# Side-chain replacements in a minibinder for RsfS

The target is the bacterial ribosomal silencing factor RsfS.

Target sequence: MCTALRASSDKKALDIVVLDLREVATFTDYFMITSGTNQRQVQAIADEVVEQLKKEGTRAARVEGYKTAEWILVDYGDFVVHVFEEKARRFYDLERLWRDAARVPLPTDLADESESSLRRRQS

Starting binder sequence: DILRDLRAAVEEAKNDERAMQAVLRVFGYVSRRAADEGSVSEEELRQIRETLREGERILRRLQQ

The two are predicted to dock like this:
Amino acid sequence: MCTALRASSDKKALDIVVLDLREVATFTDYFMITSGTNQRQVQAIADEVVEQLKKEGTRAARVEGYKTAEWILVDYGDFVVHVFEEKARRFYDLERLWRDAARVPLPTDLADESESSLRRRQS
Amino acid sequence: DILRDLRAAVEEAKNDERAMQAVLRVFGYVSRRAADEGSVSEEELRQIRETLREGERILRRLQQ
């Protein structure tokens, strides 16, 4: 899952959220939810996630919605990656459907990337 | 329990077309994966598929 987070961040994915479903659902352990600003970016995020995980020997079981890129679903079994166009994210609101799931803090280095970039500029 | 999760999600979304679309999409993939992996009994899978069909019927009514 960390590889998916980094791949998404590398493609400037917006509002990356990880939900821990282990206490509220039985079909997967985690959702990673993020968005792109347009169809091309949504596809680019999903492509990078798939490519980087494939390099680690992890293949997606299923990819759905790629062509329209309103909502791309990439199923890895233990986690599912959801890449939305921004309006679709608000429309479907998976975070509300699973509001009882705990949010997982992002890895420290991903959480600090924009803050580190700002410090470097201002020094 | 996939079936319990699905029934709860369908009930939560029964008056909300957009929520039902999301539920059906997520649990559609869950159902197909469970069938492929053999992770649920055939009876559980049958009940999951029946519940998905019920959700689809509800969605059609909401769209009319």

None of these binders has been made or tested, so every structure and binding effect described here is a prediction.

## Round 1: D36P

Does D36P give the binder better predicted affinity than the starting design has?

No, the two are about equal. Binder D36, on helix 2, forms a salt bridge with target R62, whereas proline finds no lasting partner. A new salt bridge between binder D16 and target R96 may offset the loss. The starting sequence remains the working design.

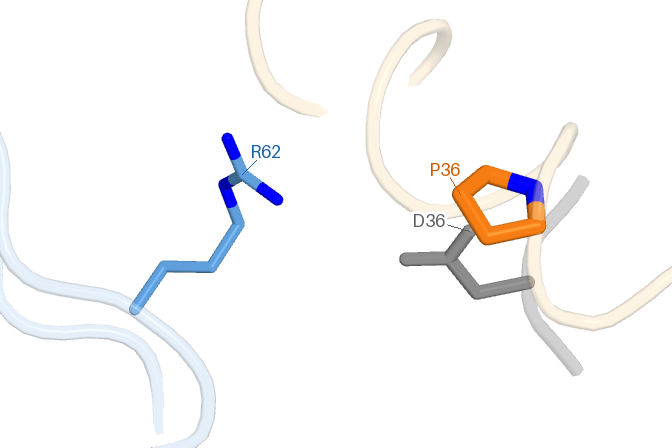
D36P beside target R62, with the old side chain in gray, the new one in orange and the target residue in blue. In every panel, a dashed line is a polar contact in that particular model; only those that persist from model to model count as bonds in the text.

## Round 2: R32Q

Would R32Q be a gain or a loss for modelled binding?

Neither one. On helix 2, binder R32 pairs with target E64 but also lies near the positive charge of target R62. Glutamine simply rests against R62. Removing an attraction and a repulsion together plausibly evens out, and the working design is unchanged.

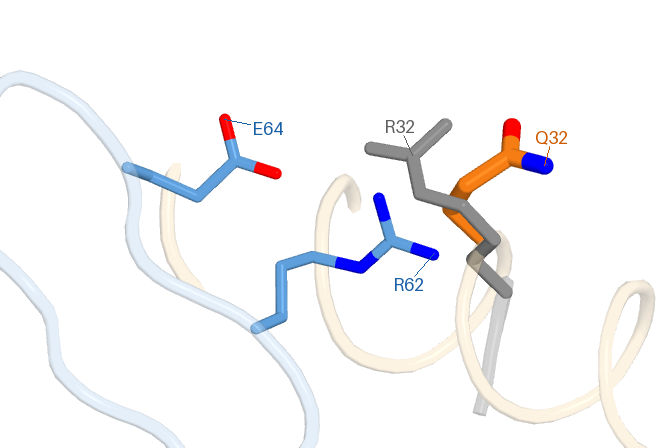
R32Q with target R62 and E64.

## Round 3: Y29A

True or false: Y29A would boost the binder's predicted affinity.

True, it rises sharply. Binder Y29, on helix 2, lies against target R62, L73 and D75, while alanine touches only L73. Elsewhere, binder R33 gains contact with target A61 but loses a hydrogen bond to the backbone of target G77. The tyrosine may be too bulky here, with a methyl group letting the helix settle more comfortably. Y29A enters the working design.

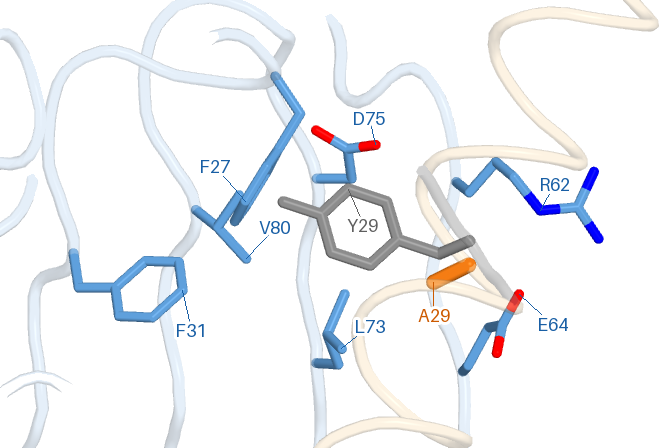
Y29A among target F27, F31, R62, E64, L73, D75 and V80.

## Round 4: R25E/V26F

Does R25E/V26F improve on the working design's computed affinity?

No, it is far poorer. Binder R25 hydrogen-bonds to the backbone of target E64 and W71, and binder V26 nestles among target F27, W71 and W98. The variant cannot be placed reliably on the target, so its contacts are unknown. Glutamate might repel E64, or phenylalanine might overfill the aromatic pocket, but the effects cannot be separated. Neither replacement is kept.

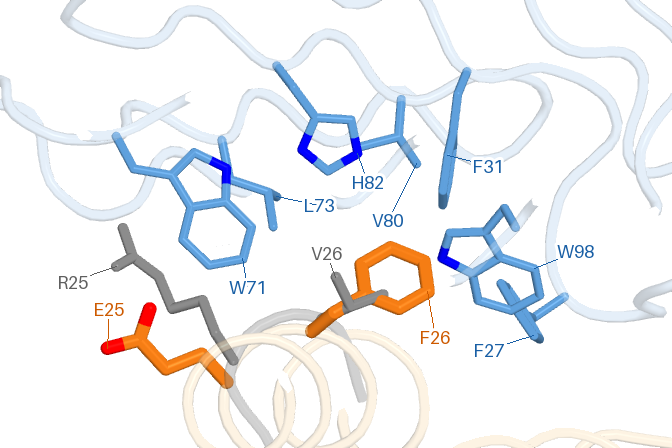
R25E/V26F with target residues including F27, W71, L73 and W98.

## Round 5: A29N/R33Y

Is A29N/R33Y expected to be a gain or a loss for binding?

A large loss. Binder N29 keeps alanine's contact with target L73 and adds a hydrogen bond to target D75. Binder Y33, however, touches only target A61, giving up arginine's salt bridge to D75 and its hydrogen bond to the backbone of target F27. Losing that network could be costly, as could added bulk at position 29. The pair is set aside.

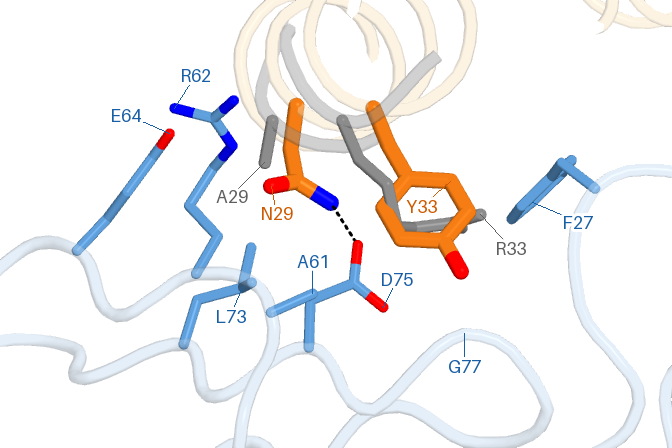
A29N/R33Y with target F27, A61, R62, E64, L73, D75 and G77.

## Round 6: D5F

True or false: D5F would raise modelled affinity for RsfS.

False; it falls steeply. Binder D5, on helix 1, hydrogen-bonds to both the backbone and the side chain of T26 in a target loop. Phenylalanine leans on target V24 and A25, but its ring cannot supply those bonds. Nonpolar contact appears to be a poor substitute for aspartate here, and D5 stays.

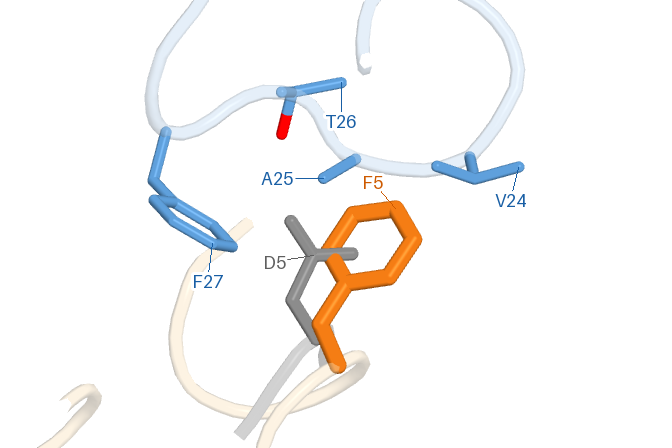
D5F beside target V24, A25, T26 and F27.

## Round 7: D36P

With Y29A now present, does D36P give better predicted affinity than the working design has?

No, it gives poorer affinity. Proline again removes the salt bridge from binder D36 to target R62, and it is generally awkward in a helix. Unlike in round 1, no new contacts appear elsewhere, which may be why the same replacement now carries a cost. The working design keeps D36.

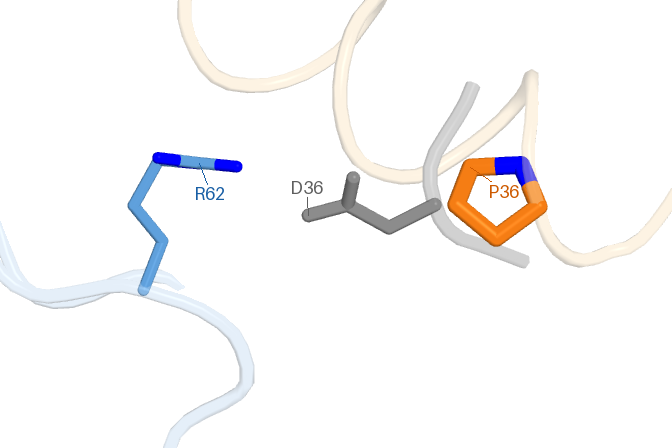
D36P next to target R62.

## Round 8: V26T/R33K

Would V26T/R33K help or hurt computed binding?

It would hurt. Binder T26 still meets target F27 but loses valine's contacts with target W71 and W98. Binder K33 lies along target A61, R62 and D75 without arginine's salt bridge or backbone hydrogen bond. Threonine may be too polar for the pocket, and lysine lacks arginine's broad hydrogen-bonding head. Either could be responsible, and neither is carried forward.

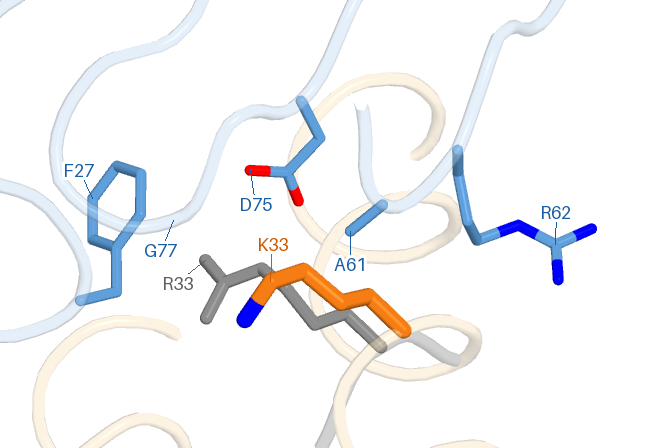
R33K with target F27, A61, R62, D75 and G77.

## Round 9: D5F/R32Q

True or false: D5F/R32Q is expected to strengthen binding.

False; predicted affinity drops a long way. The replacements remove the side chains that hydrogen-bond to target T26 and pair with target E64, and the variant's position is too uncertain to assign new contacts. D5F is the likelier cause, since it is damaging alone, while R32Q is neutral in the starting design. The working design stands.

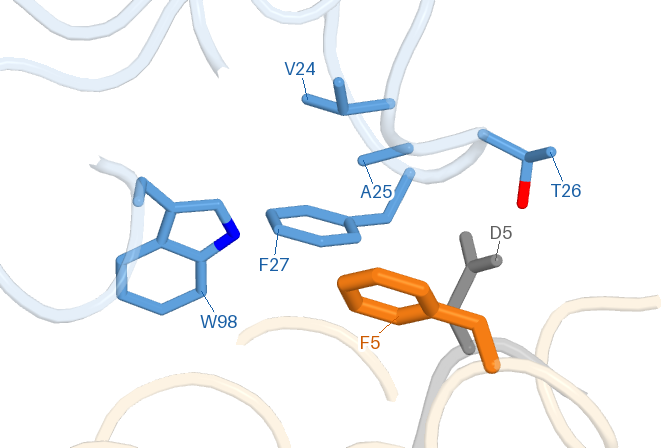
D5F laid onto the earlier design's pose, near target V24, A25, T26, F27 and W98.

## Round 10: R18E

Does R18E give the working design higher modelled affinity?

No, much lower. Binder R18, early in helix 2, rests against target F91. No dependable arrangement of the complex emerges with glutamate, so any explanation is tentative. Its shorter, negative side chain may suit the aromatic ring less well, or be repelled by nearby target D93. R18 is retained.

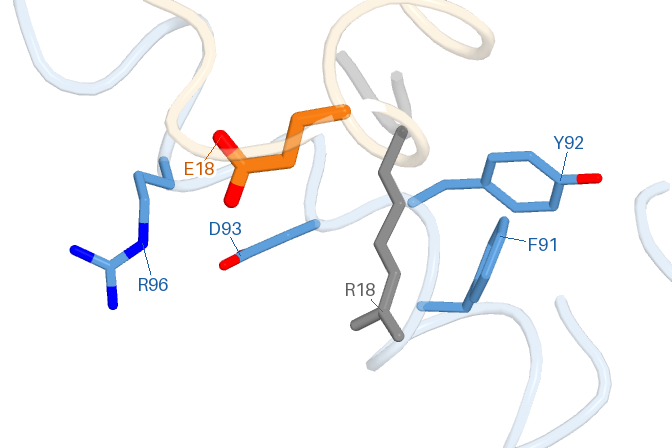
R18E laid onto the earlier design's pose, near target F91, Y92, D93 and R96.

## Round 11: R33M

Would R33M be a predicted gain or loss for binding?

A loss. Methionine covers much the same surface as binder R33, touching target A61, R62, D75 and G77 and adding Y76. It forms neither the salt bridge to D75 nor the hydrogen bond to the backbone of target F27. This single replacement suggests that arginine's polar bonds matter beyond the space it fills, and R33 stays.

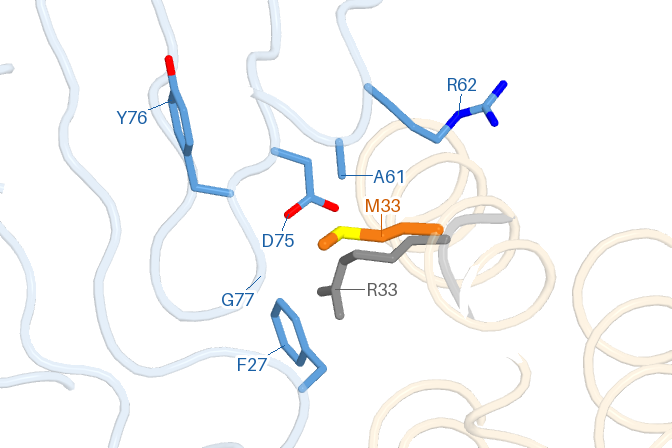
R33M with target F27, A61, R62, D75, Y76 and G77.

## Round 12: R25F

True or false: R25F would increase computed affinity.

True, it goes up. Binder R25 touches target W71 and hydrogen-bonds to the backbone of target E64 and W71. Phenylalanine gives up those bonds and lies across E64, W71 and L73 on the target's strands. Covering this partly nonpolar patch with a rigid ring seems to outweigh the lost bonds. R25F joins Y29A in the working design.

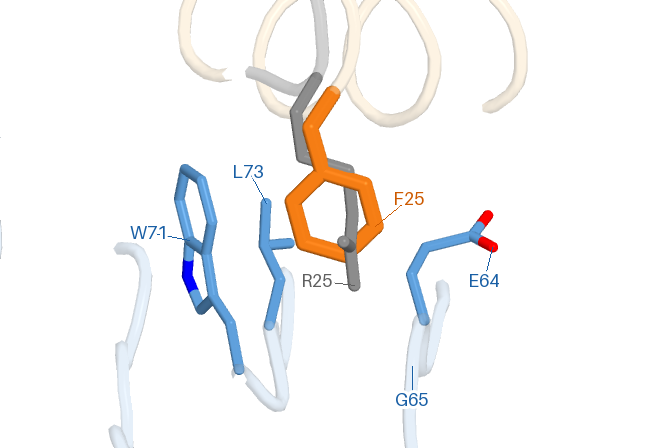
R25F with target E64, G65, W71 and L73.

## Round 13: V26E

Is the binder expected to hold RsfS more tightly with V26E?

No, far less tightly. Binder V26 sits among target F27, W71 and W98. Glutamate loses W71, though it reaches target F31 and hydrogen-bonds to W98. Burying a charge among aromatic rings probably costs more than the hydrogen bond returns, and the working design keeps valine.

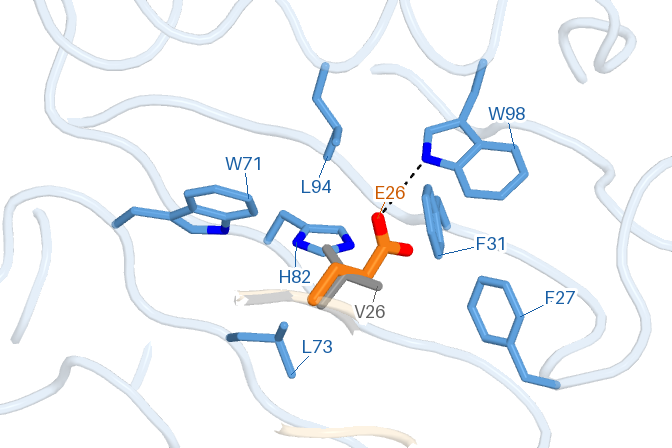
V26E among target residues including F27, F31, W71 and W98.

## Round 14: A22M

Would A22M be a gain or a loss for modelled binding?

A large loss. Binder A22, on helix 2, touches target W71. Methionine also reaches target Y92, L94 and L97, but binder V26 loses its contact with target W98. The longer side chain may wedge the helix away from its preferred fit, so touching more residues need not help. A22 remains.

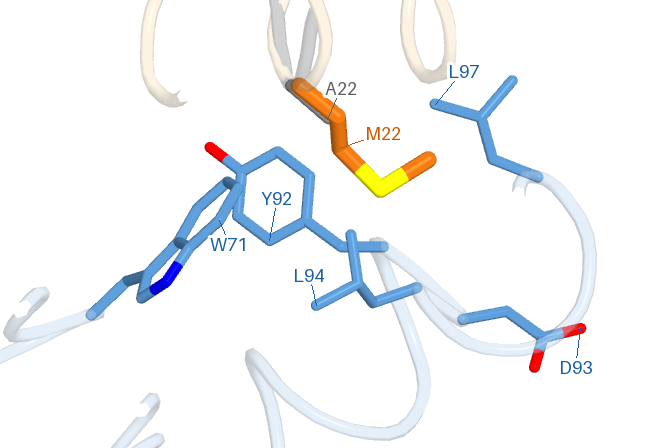
A22M with target W71, Y92, D93, L94 and L97.

## Round 15: D5N

True or false: D5N would boost predicted affinity.

False; it declines sharply. Asparagine preserves binder D5's hydrogen bonds to target T26 and its contacts with target A25 and F27, so the local contacts do not explain the result. Elsewhere, binder D16 loses a salt bridge to target R96. The negative charge at position 5 may itself matter, since D5F also removes it. D5 is kept.

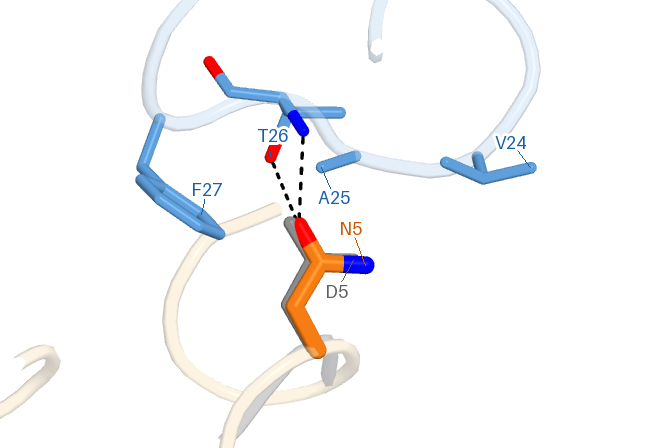
D5N beside target V24, A25, T26 and F27.

## Round 16: I2L/Q21M

Does I2L/Q21M give better computed affinity than the working design has?

Yes, it does. On helix 1, binder L2 keeps isoleucine's backbone hydrogen bond to target T26 but no longer touches target F27, while binder D5 gains close contact with T26. On helix 2, binder M21 meets target Y92, as glutamine does. Methionine may suit that aromatic ring better, but neither replacement is tried alone, so the credit cannot be assigned. Both enter the working design.

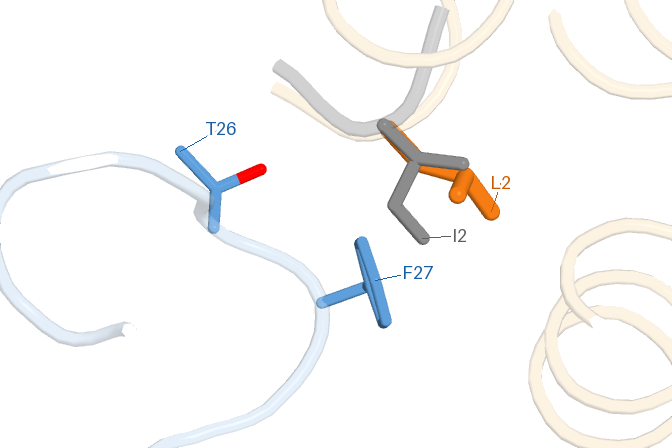
I2L beside target T26 and F27.

## What RsfS wants from a binder

The best design overall carries I2L/Q21M/R25F/Y29A. It is predicted to bind far better than the start, with a confidently modelled interface.

Final binder sequence: DLLRDLRAAVEEAKNDERAMMAVLFVFGAVSRRAADEGSVSEEELRQIRETLREGERILRRLQQ

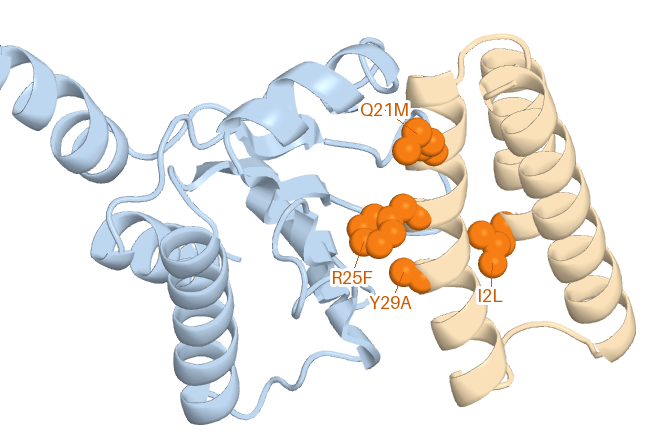
The final complex, with the target in pale blue, the binder in pale orange and side chains that differ from the start as orange spheres.

The predictions favor a closely fitted nonpolar face on binder helix 2: phenylalanine at 25 against target W71 and L73, valine at 26 among target F27, W71 and W98, and small alanines at 22 and 29. Binder L2 and M21 are favored as a pair.

Around this core, the predictions favor particular charged side chains. Binder D5 hydrogen-bonds to target T26, binder R18 lies against target F91, and binder R33 pairs with target D75. Binder D36 pairs with target R62, though its value depends on the surrounding sequence.

The changes they argue against are bulk at binder positions 22 and 29, a buried charge at 26, charge reversal at 18, and neutral substitutes for D5 or R33, even ones that cover the same surface.